A tryptophan on one helix of the target, an ATP-binding protein from Streptomyces, is the most distinctive residue of the site examined here, which also includes a β-strand and neighbouring loops. The starting binder was a 92-residue miniprotein. All structures and effects on binding described below were computed, and none was measured.

Target sequence: MGKVRGVRGATMPETARHTAGIRGADARRLAREVLAPHRVSERLLGDVLTVVGELVSNAIRHAGGVTAFDVRHMHGEVAVAVSDASPLLPHSAGTPVTVPGGFGWLLVNTMAARTEISVGPEGKTITAYLSVTATMA

Starting binder sequence: MEELFELIIESIIEFAKSFDLKPGQVVQNSLKLSEEFTEFVLEKLKDFGFQDDGKNKYKIYIEKNGKKYLIKIMRISPTTLLIVIERLKDEN

Modelled complex:
């Protein structure tokens, strides 16, 4: 039982373990795979991939890395959720105006219809919701 | 993390200051906390310069790099604060 899955490599079905420590390239690849069956517009896909990159970068730069990553397509929305072990909201200590916002929060909030930050004793989850139909500026 | 509550309040303020919005642009974010911590945050907002703006509503005006912002924090449920950040028009 223990090593029955060792040869297949890609048979790590436990999502939380599979996404802990995920980096931007792999997170974007996973997002693309999740969204492919839903045939989202190229503009929405680009926005999602950008949001994924910004949220994952925030976790890596400011919160010790990603503890969980999830992308879902739901009725009319794409939700991108990134968890980390820090209960603190992003803050740009040592990142003056010459460094873009310290973290791409403005970009995320511009692309997402709404954002949600859930904070608890084990850290936080940032979820950005992007509308399937809101690709026009 | 011993003074977590005060750090979270400070991070709300720094989070709001990190936006570089266009004049008239508004963003909003939901912050979900325990009910106890939600009440603690609201109780302490005045210590961080927020002013009463109605029932369960608080506001502060801030400036960063010559740009003026209005930040509102509103309790929309026992466990949820809505943080609304508006870049004020600075011409006229």
């Amino acid at each position: 039982m223990g090593k029955v899955r060792g040869v297949r490599g890609a048979t790590m079905p436990e999502t939380a373990r599979h996404t802990a420590g995920i980096r931007g390239a792999d997170a974007r690849r996973l997002a693309r795979e999740v969204l492919a069956p839903h045939r989202v517009s190229e503009r929405l896909l680009g926005d999602v991939l950008t949001v994924v990159g910004e949220l994952v970068s925030n976790a890596i730069r400011h919160a010790g890395g990603v503890t969980a990553f999830d992308v879902r397509h739901m009725h009319g929305e794409v939700a991108v959720a990134v968890s980390d072990a820090s209960p603190l909201l992003p803050h740009s200590a040592g990142t003056p105006v010459t460094v873009p916002g310290g973290f791409g929060w403005l970009l995320v909030n511009t692309m997402a219809a709404r954002t949600e930050i859930s904070v608890g004793p084990e850290g936080k989850t940032i979820t950005a919701y992007l509308s399937v139909t809101a690709t026009m500026a | 993390m011993e003074e977590l509550f005060e750090l979270i309040i400070e991070s709300i303020i720094e989070f709001a200051k990190s936006f570089d919005l266009k004049p008239g642009q508004v963003v909003q974010n939901s912050l979900k906390l325990s009910e106890e911590f939600t009440e603690f945050v609201l109780e302490k907002l005045k210590d961080f310069g927020f002013q009463d703006d109605g029932k369960n509503k608080y506001k502060i005006y801030i400036e960063k790099n010559g740009k003026k912002y209005l930040i509102k924090i509103m309790r929309i449920s026992p466990t949820t604060l809505l943080i609304v950040i508006e870049r004020l028009k600075d011409e006229n």

The starting design, which served as the first lead, could not be placed reliably on the target. Every mutation below was made in the binder.

## A loop aspartate

Asp20→Leu exchanged a charged loop residue, with no assignable contacts, for a hydrophobic one. The mutation was expected to reduce affinity and was dropped. The mutant also lacked a dependable binding mode, so no contact explained the loss.

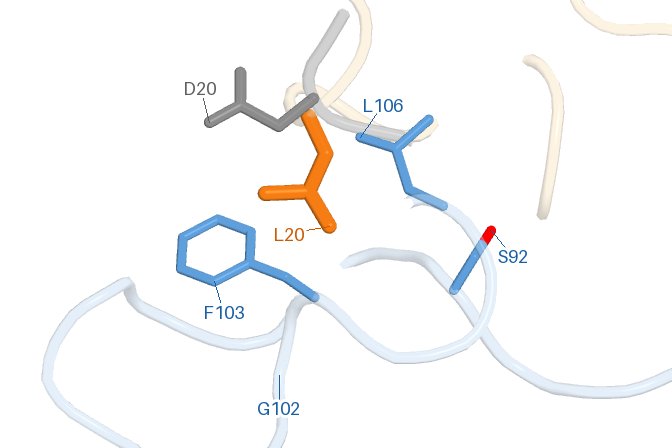
Asp20→Leu is shown with the old side chain in gray, the new one in orange, and target residues Ser92, Gly102, Phe103 and Leu106 in blue. Here and below, any dashes link polar atoms that lie close in one sampled model; only those that persist from model to model count as bonds in the text.

## A loop asparagine

Asn65→Glu added a negative charge to another loop, where Asn65 likewise had no known partner. Predicted affinity was essentially unchanged, and the starting design remained the current lead. Placement on the target stayed uncertain, leaving little to interpret.

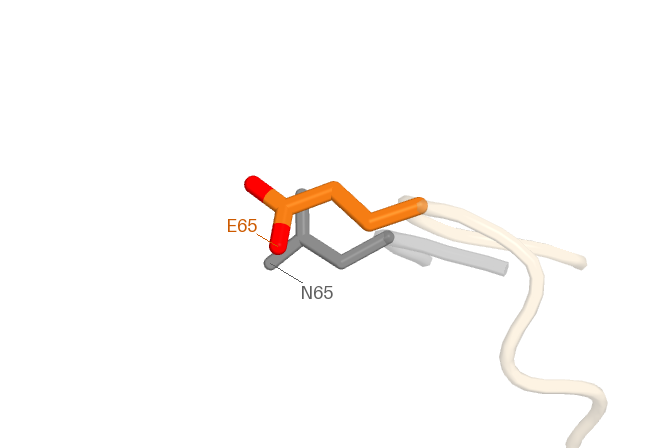
Asn65→Glu is shown with the old binder laid onto the new pose and no target residue near enough to draw.

## An amide on the first strand

Asn29→Gln lengthened a side chain on the binder's first strand by one methylene, in a design still without defined contacts. This was expected to enhance affinity, and the mutant became the current lead. A credible complex now emerged, in which Gln29 hydrogen-bonded to target Thr115 and rested against Ile117. The extra reach probably let the amide find a partner and helped settle the binder's strand alongside the target's.

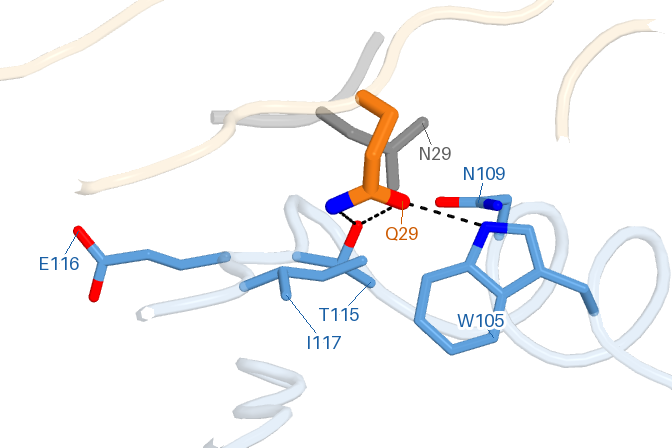
Asn29→Gln is shown with target Trp105, Asn109, Thr115, Glu116 and Ile117.

## The strand lysine

Lys32→Phe replaced a residue that lay against target Ser118 and made backbone hydrogen bonds with Ile117 and Val119. No appreciable change in affinity was expected, so Lys32 stayed. Phe32 kept those backbone bonds and touched target Glu116 and Ser118, while binder Gln29 gained a bond to the Thr115 backbone. This position seemed to work mainly through strand pairing, which either side chain could support.

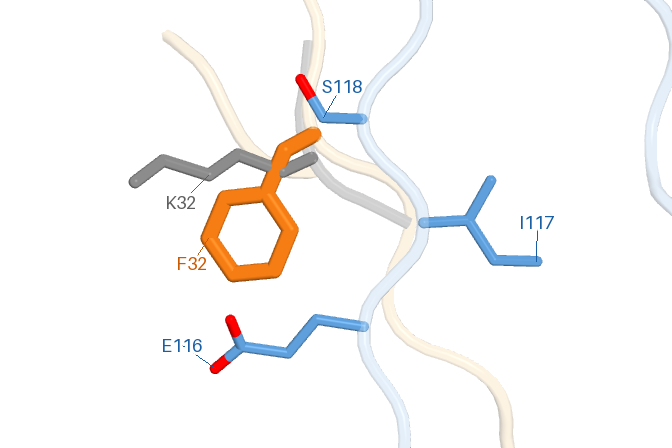
Lys32→Phe is shown beside target Glu116, Ile117 and Ser118.

## An isoleucine on the first helix

Ile8→Glu put an acid in place of a helix residue that contacted target Val119. The mutation was expected to reduce affinity sharply and was discarded. The complex could no longer be modelled with confidence. Burying a carboxylate against valine would mean shedding water with no polar partner in return, a likely reason for the loss.

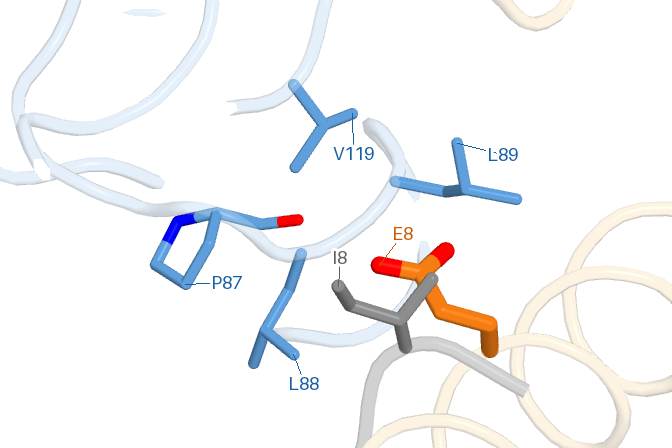
Ile8→Glu is shown with target Pro87, Leu88, Leu89 and Val119.

## Helix, loop and strand together

Ser11→Leu/Phe19→Trp/Leu31→Phe enlarged three interface residues. Ser11 had nestled against target Leu88 and Leu89, hydrogen-bonding to the Leu89 backbone. Phe19 had met Phe103 and Trp105, and Leu31 had covered Ile117 and Val119. A large reduction in affinity was expected, and the current lead was retained. No reliable binding mode remained. Crowding and removal of the serine hydroxyl were both plausible causes, but the mutations could not be judged separately.

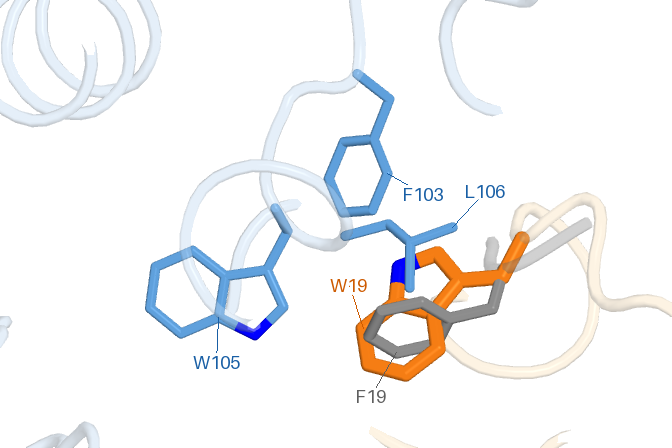
Phe19→Trp is shown near target Phe103, Trp105 and Leu106, with the mutant laid onto the earlier design's pose.

## Charges and a hydroxyl

Glu14→Lys/Gln29→Glu/Phe37→Tyr altered a glutamate that grazed target His91, the glutamine that engaged Thr115 and Ile117, and a second-helix phenylalanine that leaned on Pro121. Together they were expected to reduce affinity severely, and none was kept. The binder again lost its defined position. Glutamate matches glutamine's length but cannot donate a hydrogen bond from its charged side chain, which may have mattered, although either companion mutation could have contributed.

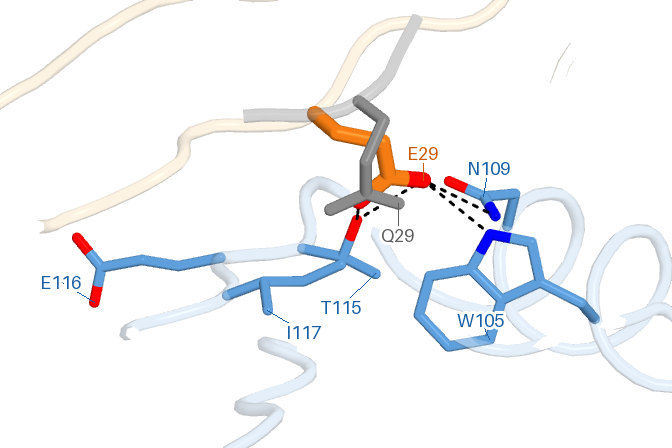
Gln29→Glu is shown with target Trp105, Asn109, Thr115, Glu116 and Ile117.

## Near the amino terminus

Leu4→Phe introduced a ring early in the first helix, where leucine had touched target Pro87. Affinity was expected to be enhanced, and this mutant took over as the current lead. Phe4 kept Pro87 and also reached Pro121. Aromatic faces stack well on proline, and the larger side chain apparently bridged two target loops.

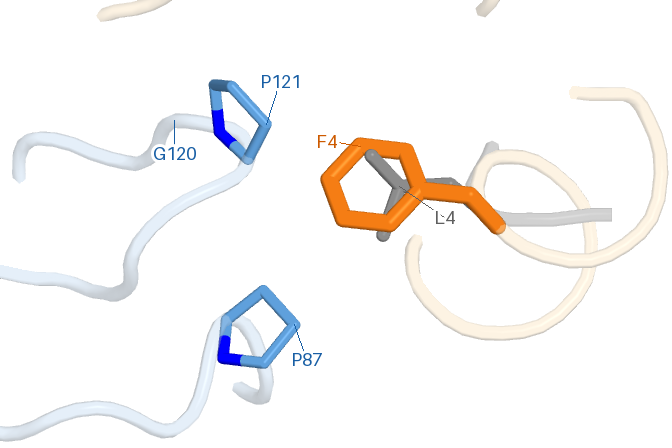
Leu4→Phe is shown with target Pro87, Gly120 and Pro121.

## The second helix

Phe37→Leu shrank the other binder phenylalanine that contacted target Pro121. The mutation was expected to enhance affinity and was carried forward. Leu37 itself had no persistent partner on the target. Elsewhere, binder Leu7 gained contact with Leu88 and binder Leu21 with Leu106, while binder Leu31 lost Val119. With Phe4 already at Pro121, removing a second ring may have let the binder settle differently, though the contacts gave no firm explanation.

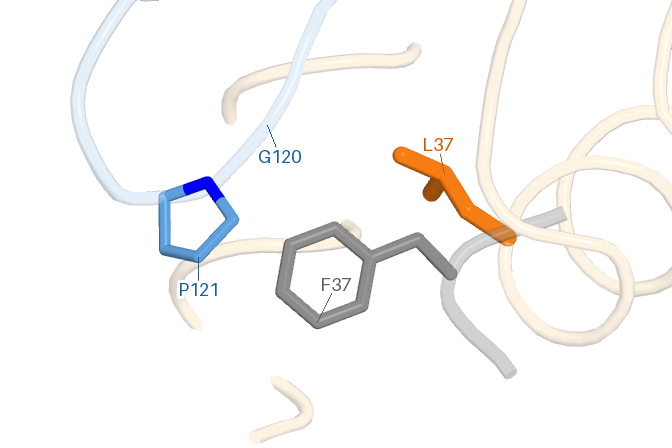
Phe37→Leu is shown near target Gly120 and Pro121.

## Methionine, proline and aspartate

Phe15→Met/Gln28→Pro/Leu37→Asp changed both helices and the first strand. Phe15 had sat against target Leu89, His91 and Trp105, Gln28 had only brushed Asn109, and Leu37 had made no lasting contact. The combination was expected to enhance affinity, making it the current lead.

Met15 retained Leu89 and Trp105 and traded His91 for Pro90. Pro28 still only skimmed Asn109, and Asp37 stayed clear of the target. Binder Gln29 switched its hydrogen bond from Thr115 to Asn109 and Leu31 recovered Val119, while Phe4 lost Pro121 and Leu7 lost Leu88. Flexible methionine may have fitted the hydrophobic surface more comfortably, and proline may have stiffened the backbone, but no single mutation could be credited.

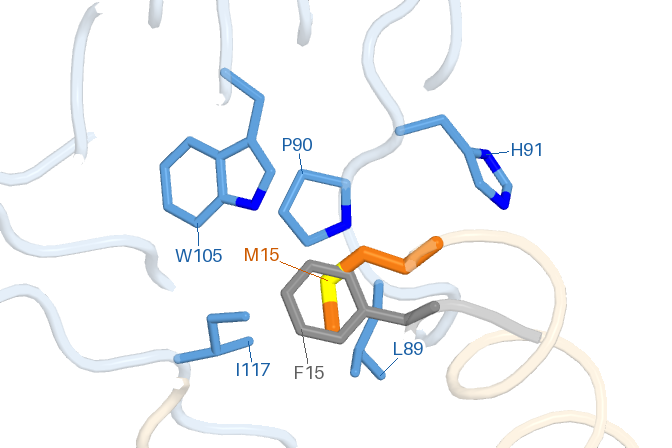
Phe15→Met is shown with target Leu89, Pro90, His91, Trp105 and Ile117.

## The middle of the first helix

Ile12→Thr made a residue that lightly touched target Leu89 smaller and more polar. Reduced affinity was expected, so Ile12 was kept. Thr12 made the same faint contact, and binder Phe4, Leu7 and Ile8 even gained contacts with Gly120, Leu88 and Val119, respectively. These changes did not account for the result. Threonine may instead have weakened the helix or its hydrophobic packing within the binder.

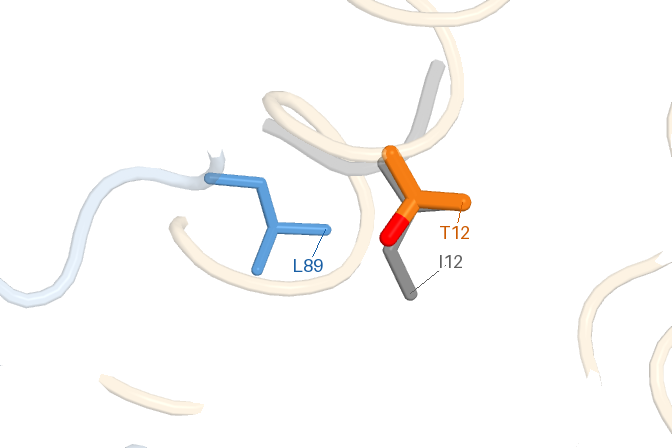
Ile12→Thr is shown beside target Leu89.

## Along the helix and into the loop

Ile8→Gln/Ser18→Asp/Phe19→Ala involved three contacting residues. Ile8 then touched target Pro87, Ser18 lay against His91 and Ser92 with a hydrogen bond to the Ser92 backbone, and Phe19 covered Trp105 and Leu106. This mutant was expected to reduce affinity greatly and was set aside. No trustworthy complex was obtained. A polar residue at position 8 echoed the earlier glutamate, but losing the serine hydroxyl or the phenyl ring could have been just as costly.

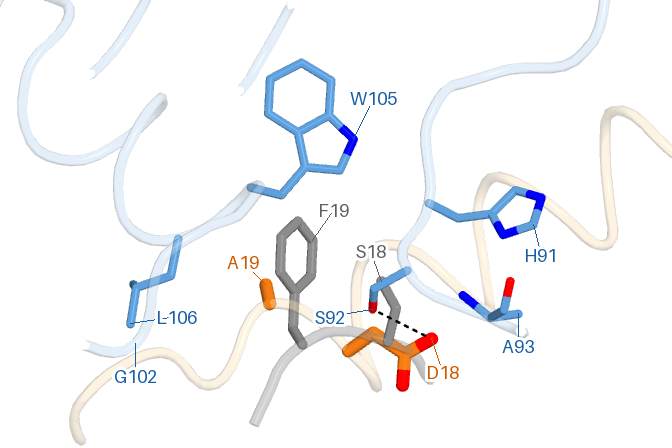
Ser18→Asp and Phe19→Ala are shown with target His91, Ser92, Ala93, Gly102, Trp105 and Leu106.

## A ring at position 31

Leu31→Tyr placed a bulky phenol where leucine had fitted against target Ile117 and Val119. Affinity was expected to be markedly reduced, leaving the current lead in place. Tyr31 touched Leu89 and Ile117, and the binder shifted. Although binder Ser30 gained a backbone bond with Thr115, Ile8 lost Pro87, and Ser11 lost both Leu88 and its bond to Leu89. The ring was probably too large for the space and pushed the helix off the target loop.

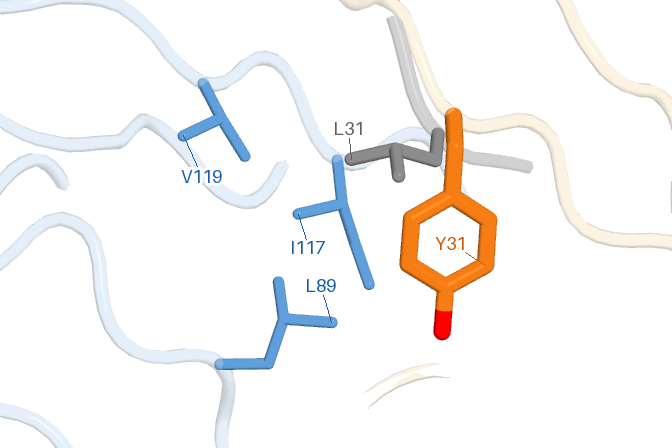
Leu31→Tyr is shown with target Leu89, Ile117 and Val119.

## A methyl at position 31

Leu31→Ala trimmed the same leucine, with its contacts to target Ile117 and Val119, down to a methyl group. This was expected to reduce affinity, though less than tyrosine, and Leu31 was retained. Ala31 scarcely reached Ile117. Binder Phe4 picked up Gly120 and Pro121, while Ile8 lost Pro87. Alanine presumably underfilled the space that tyrosine overfilled, suggesting a preference for leucine's intermediate size.

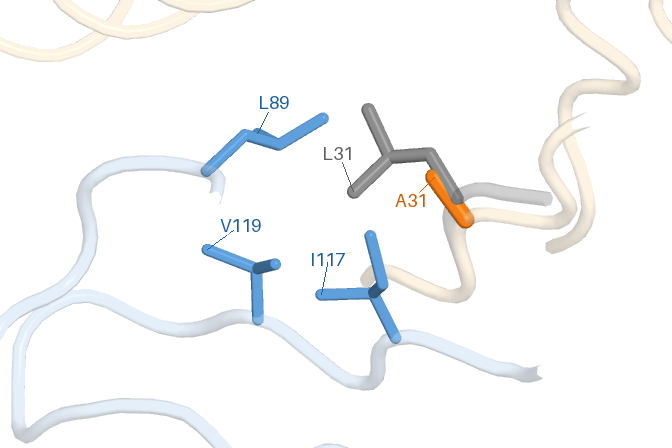
Leu31→Ala is shown with target Leu89, Ile117 and Val119.

## Rearranging the aromatics

Phe19→Leu/Asp20→Phe/Lys32→Tyr moved a ring one place along the loop and added another to the strand. Phe19 had contacted target Trp105 and Leu106, Asp20 had no regular partner, and Lys32 had touched Glu116 and Ser118 while pairing with Ile117 and Val119. The expected reduction in affinity was large, and the mutant was not pursued.

Leu19 held only Leu106, which Phe20 just grazed, whereas Tyr32 preserved the lysine's contacts. Binder Gln29 left Trp105 for Thr115 and Ile117, Leu21 lost Leu106, and Ile8 lost Pro87. Since position 32 had tolerated a ring before, the loop mutations were the likelier cause, perhaps through a loosened hold on Trp105 and Leu106.

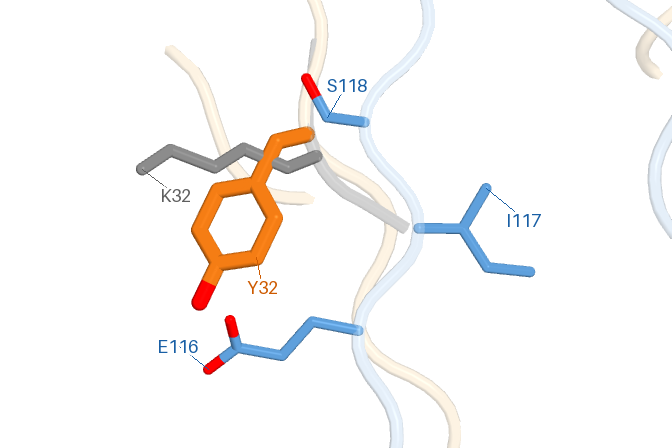
Lys32→Tyr is shown beside target Glu116, Ile117 and Ser118.

## Around the paired strand

Phe5→Ala/Ser30→Thr/Leu33→Met changed a helix residue with no consistent target contact, a strand serine whose backbone bonded to target Ile117, and a loop leucine resting on Val119. The set was expected to enhance affinity and became the current lead.

Thr30 kept the backbone bond and added contact with Glu116, Met33 stayed on Val119, and Ala5 remained away from the target. Binder Phe4 gained Gly120 and Pro121 and Leu7 gained Pro87, while Ile8 lost Pro87 and Ser11 lost Leu88. Threonine's preference for β-strands may have steadied the pairing, but its share of the gain was not isolated.

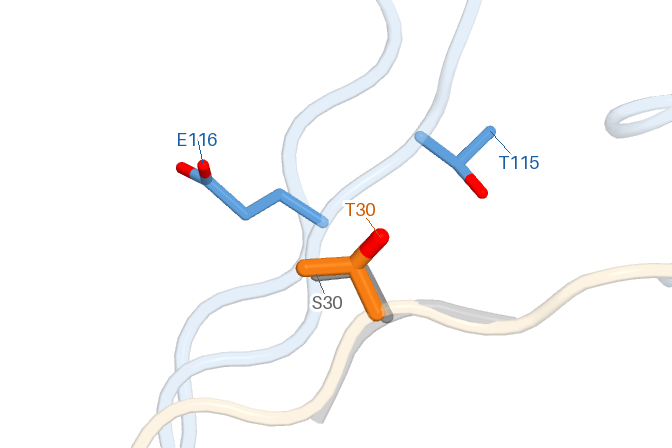
Ser30→Thr is shown with target Thr115 and Glu116.

## The design and the site

That last mutant was the best overall, with a confidently modelled interface and far better predicted affinity than the start. It carried Leu4→Phe/Phe5→Ala/Phe15→Met/Gln28→Pro/Asn29→Gln/Ser30→Thr/Leu33→Met/Phe37→Asp.

Final binder sequence: MEEFAELIIESIIEMAKSFDLKPGQVVPQTLKMSEEDTEFVLEKLKDFGFQDDGKNKYKIYIEKNGKKYLIKIMRISPTTLLIVIERLKDEN

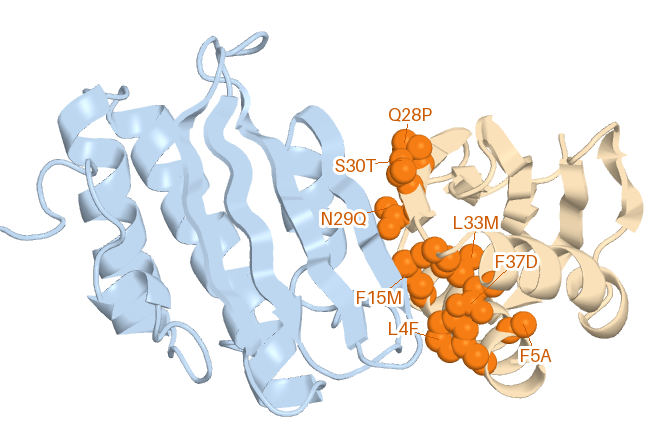
The whole final complex is shown with the target in pale blue, the binder in pale orange, and side chains that differ from the start as orange spheres.

The predictions favored a binder strand paired with the target's, through backbone bonds from positions 30 and 32 to Ile117 and Val119. On that strand they favored glutamine at 29, which ended up hydrogen-bonded to target Trp105 and Asn109, and a medium-sized aliphatic residue at 31, against Ile117 and Val119. Position 32 was more permissive, although its lysine formed a salt bridge with target Glu116 in the final model.

On the first helix, the predictions favored an aromatic at 4, between target Pro87 and Pro121, and hydrophobic residues at 8 and 12, facing Val119 and Leu89. The best design also used binder Met15, Phe19 and Leu21 to cover the surface around target Trp105 and Leu106, with Ser11 and Ser18 bonding to the backbones of Leu89 and Ser92. Evidence for these five was less direct, because none was mutated alone.

The clearest things to avoid, by these predictions, were a charge at 8, a polar residue at 12, leucine at 20, and either a bulky ring or a tiny side chain at 31. Combinations that replaced Phe19, Gln29 or either helix serine were also strongly disfavored.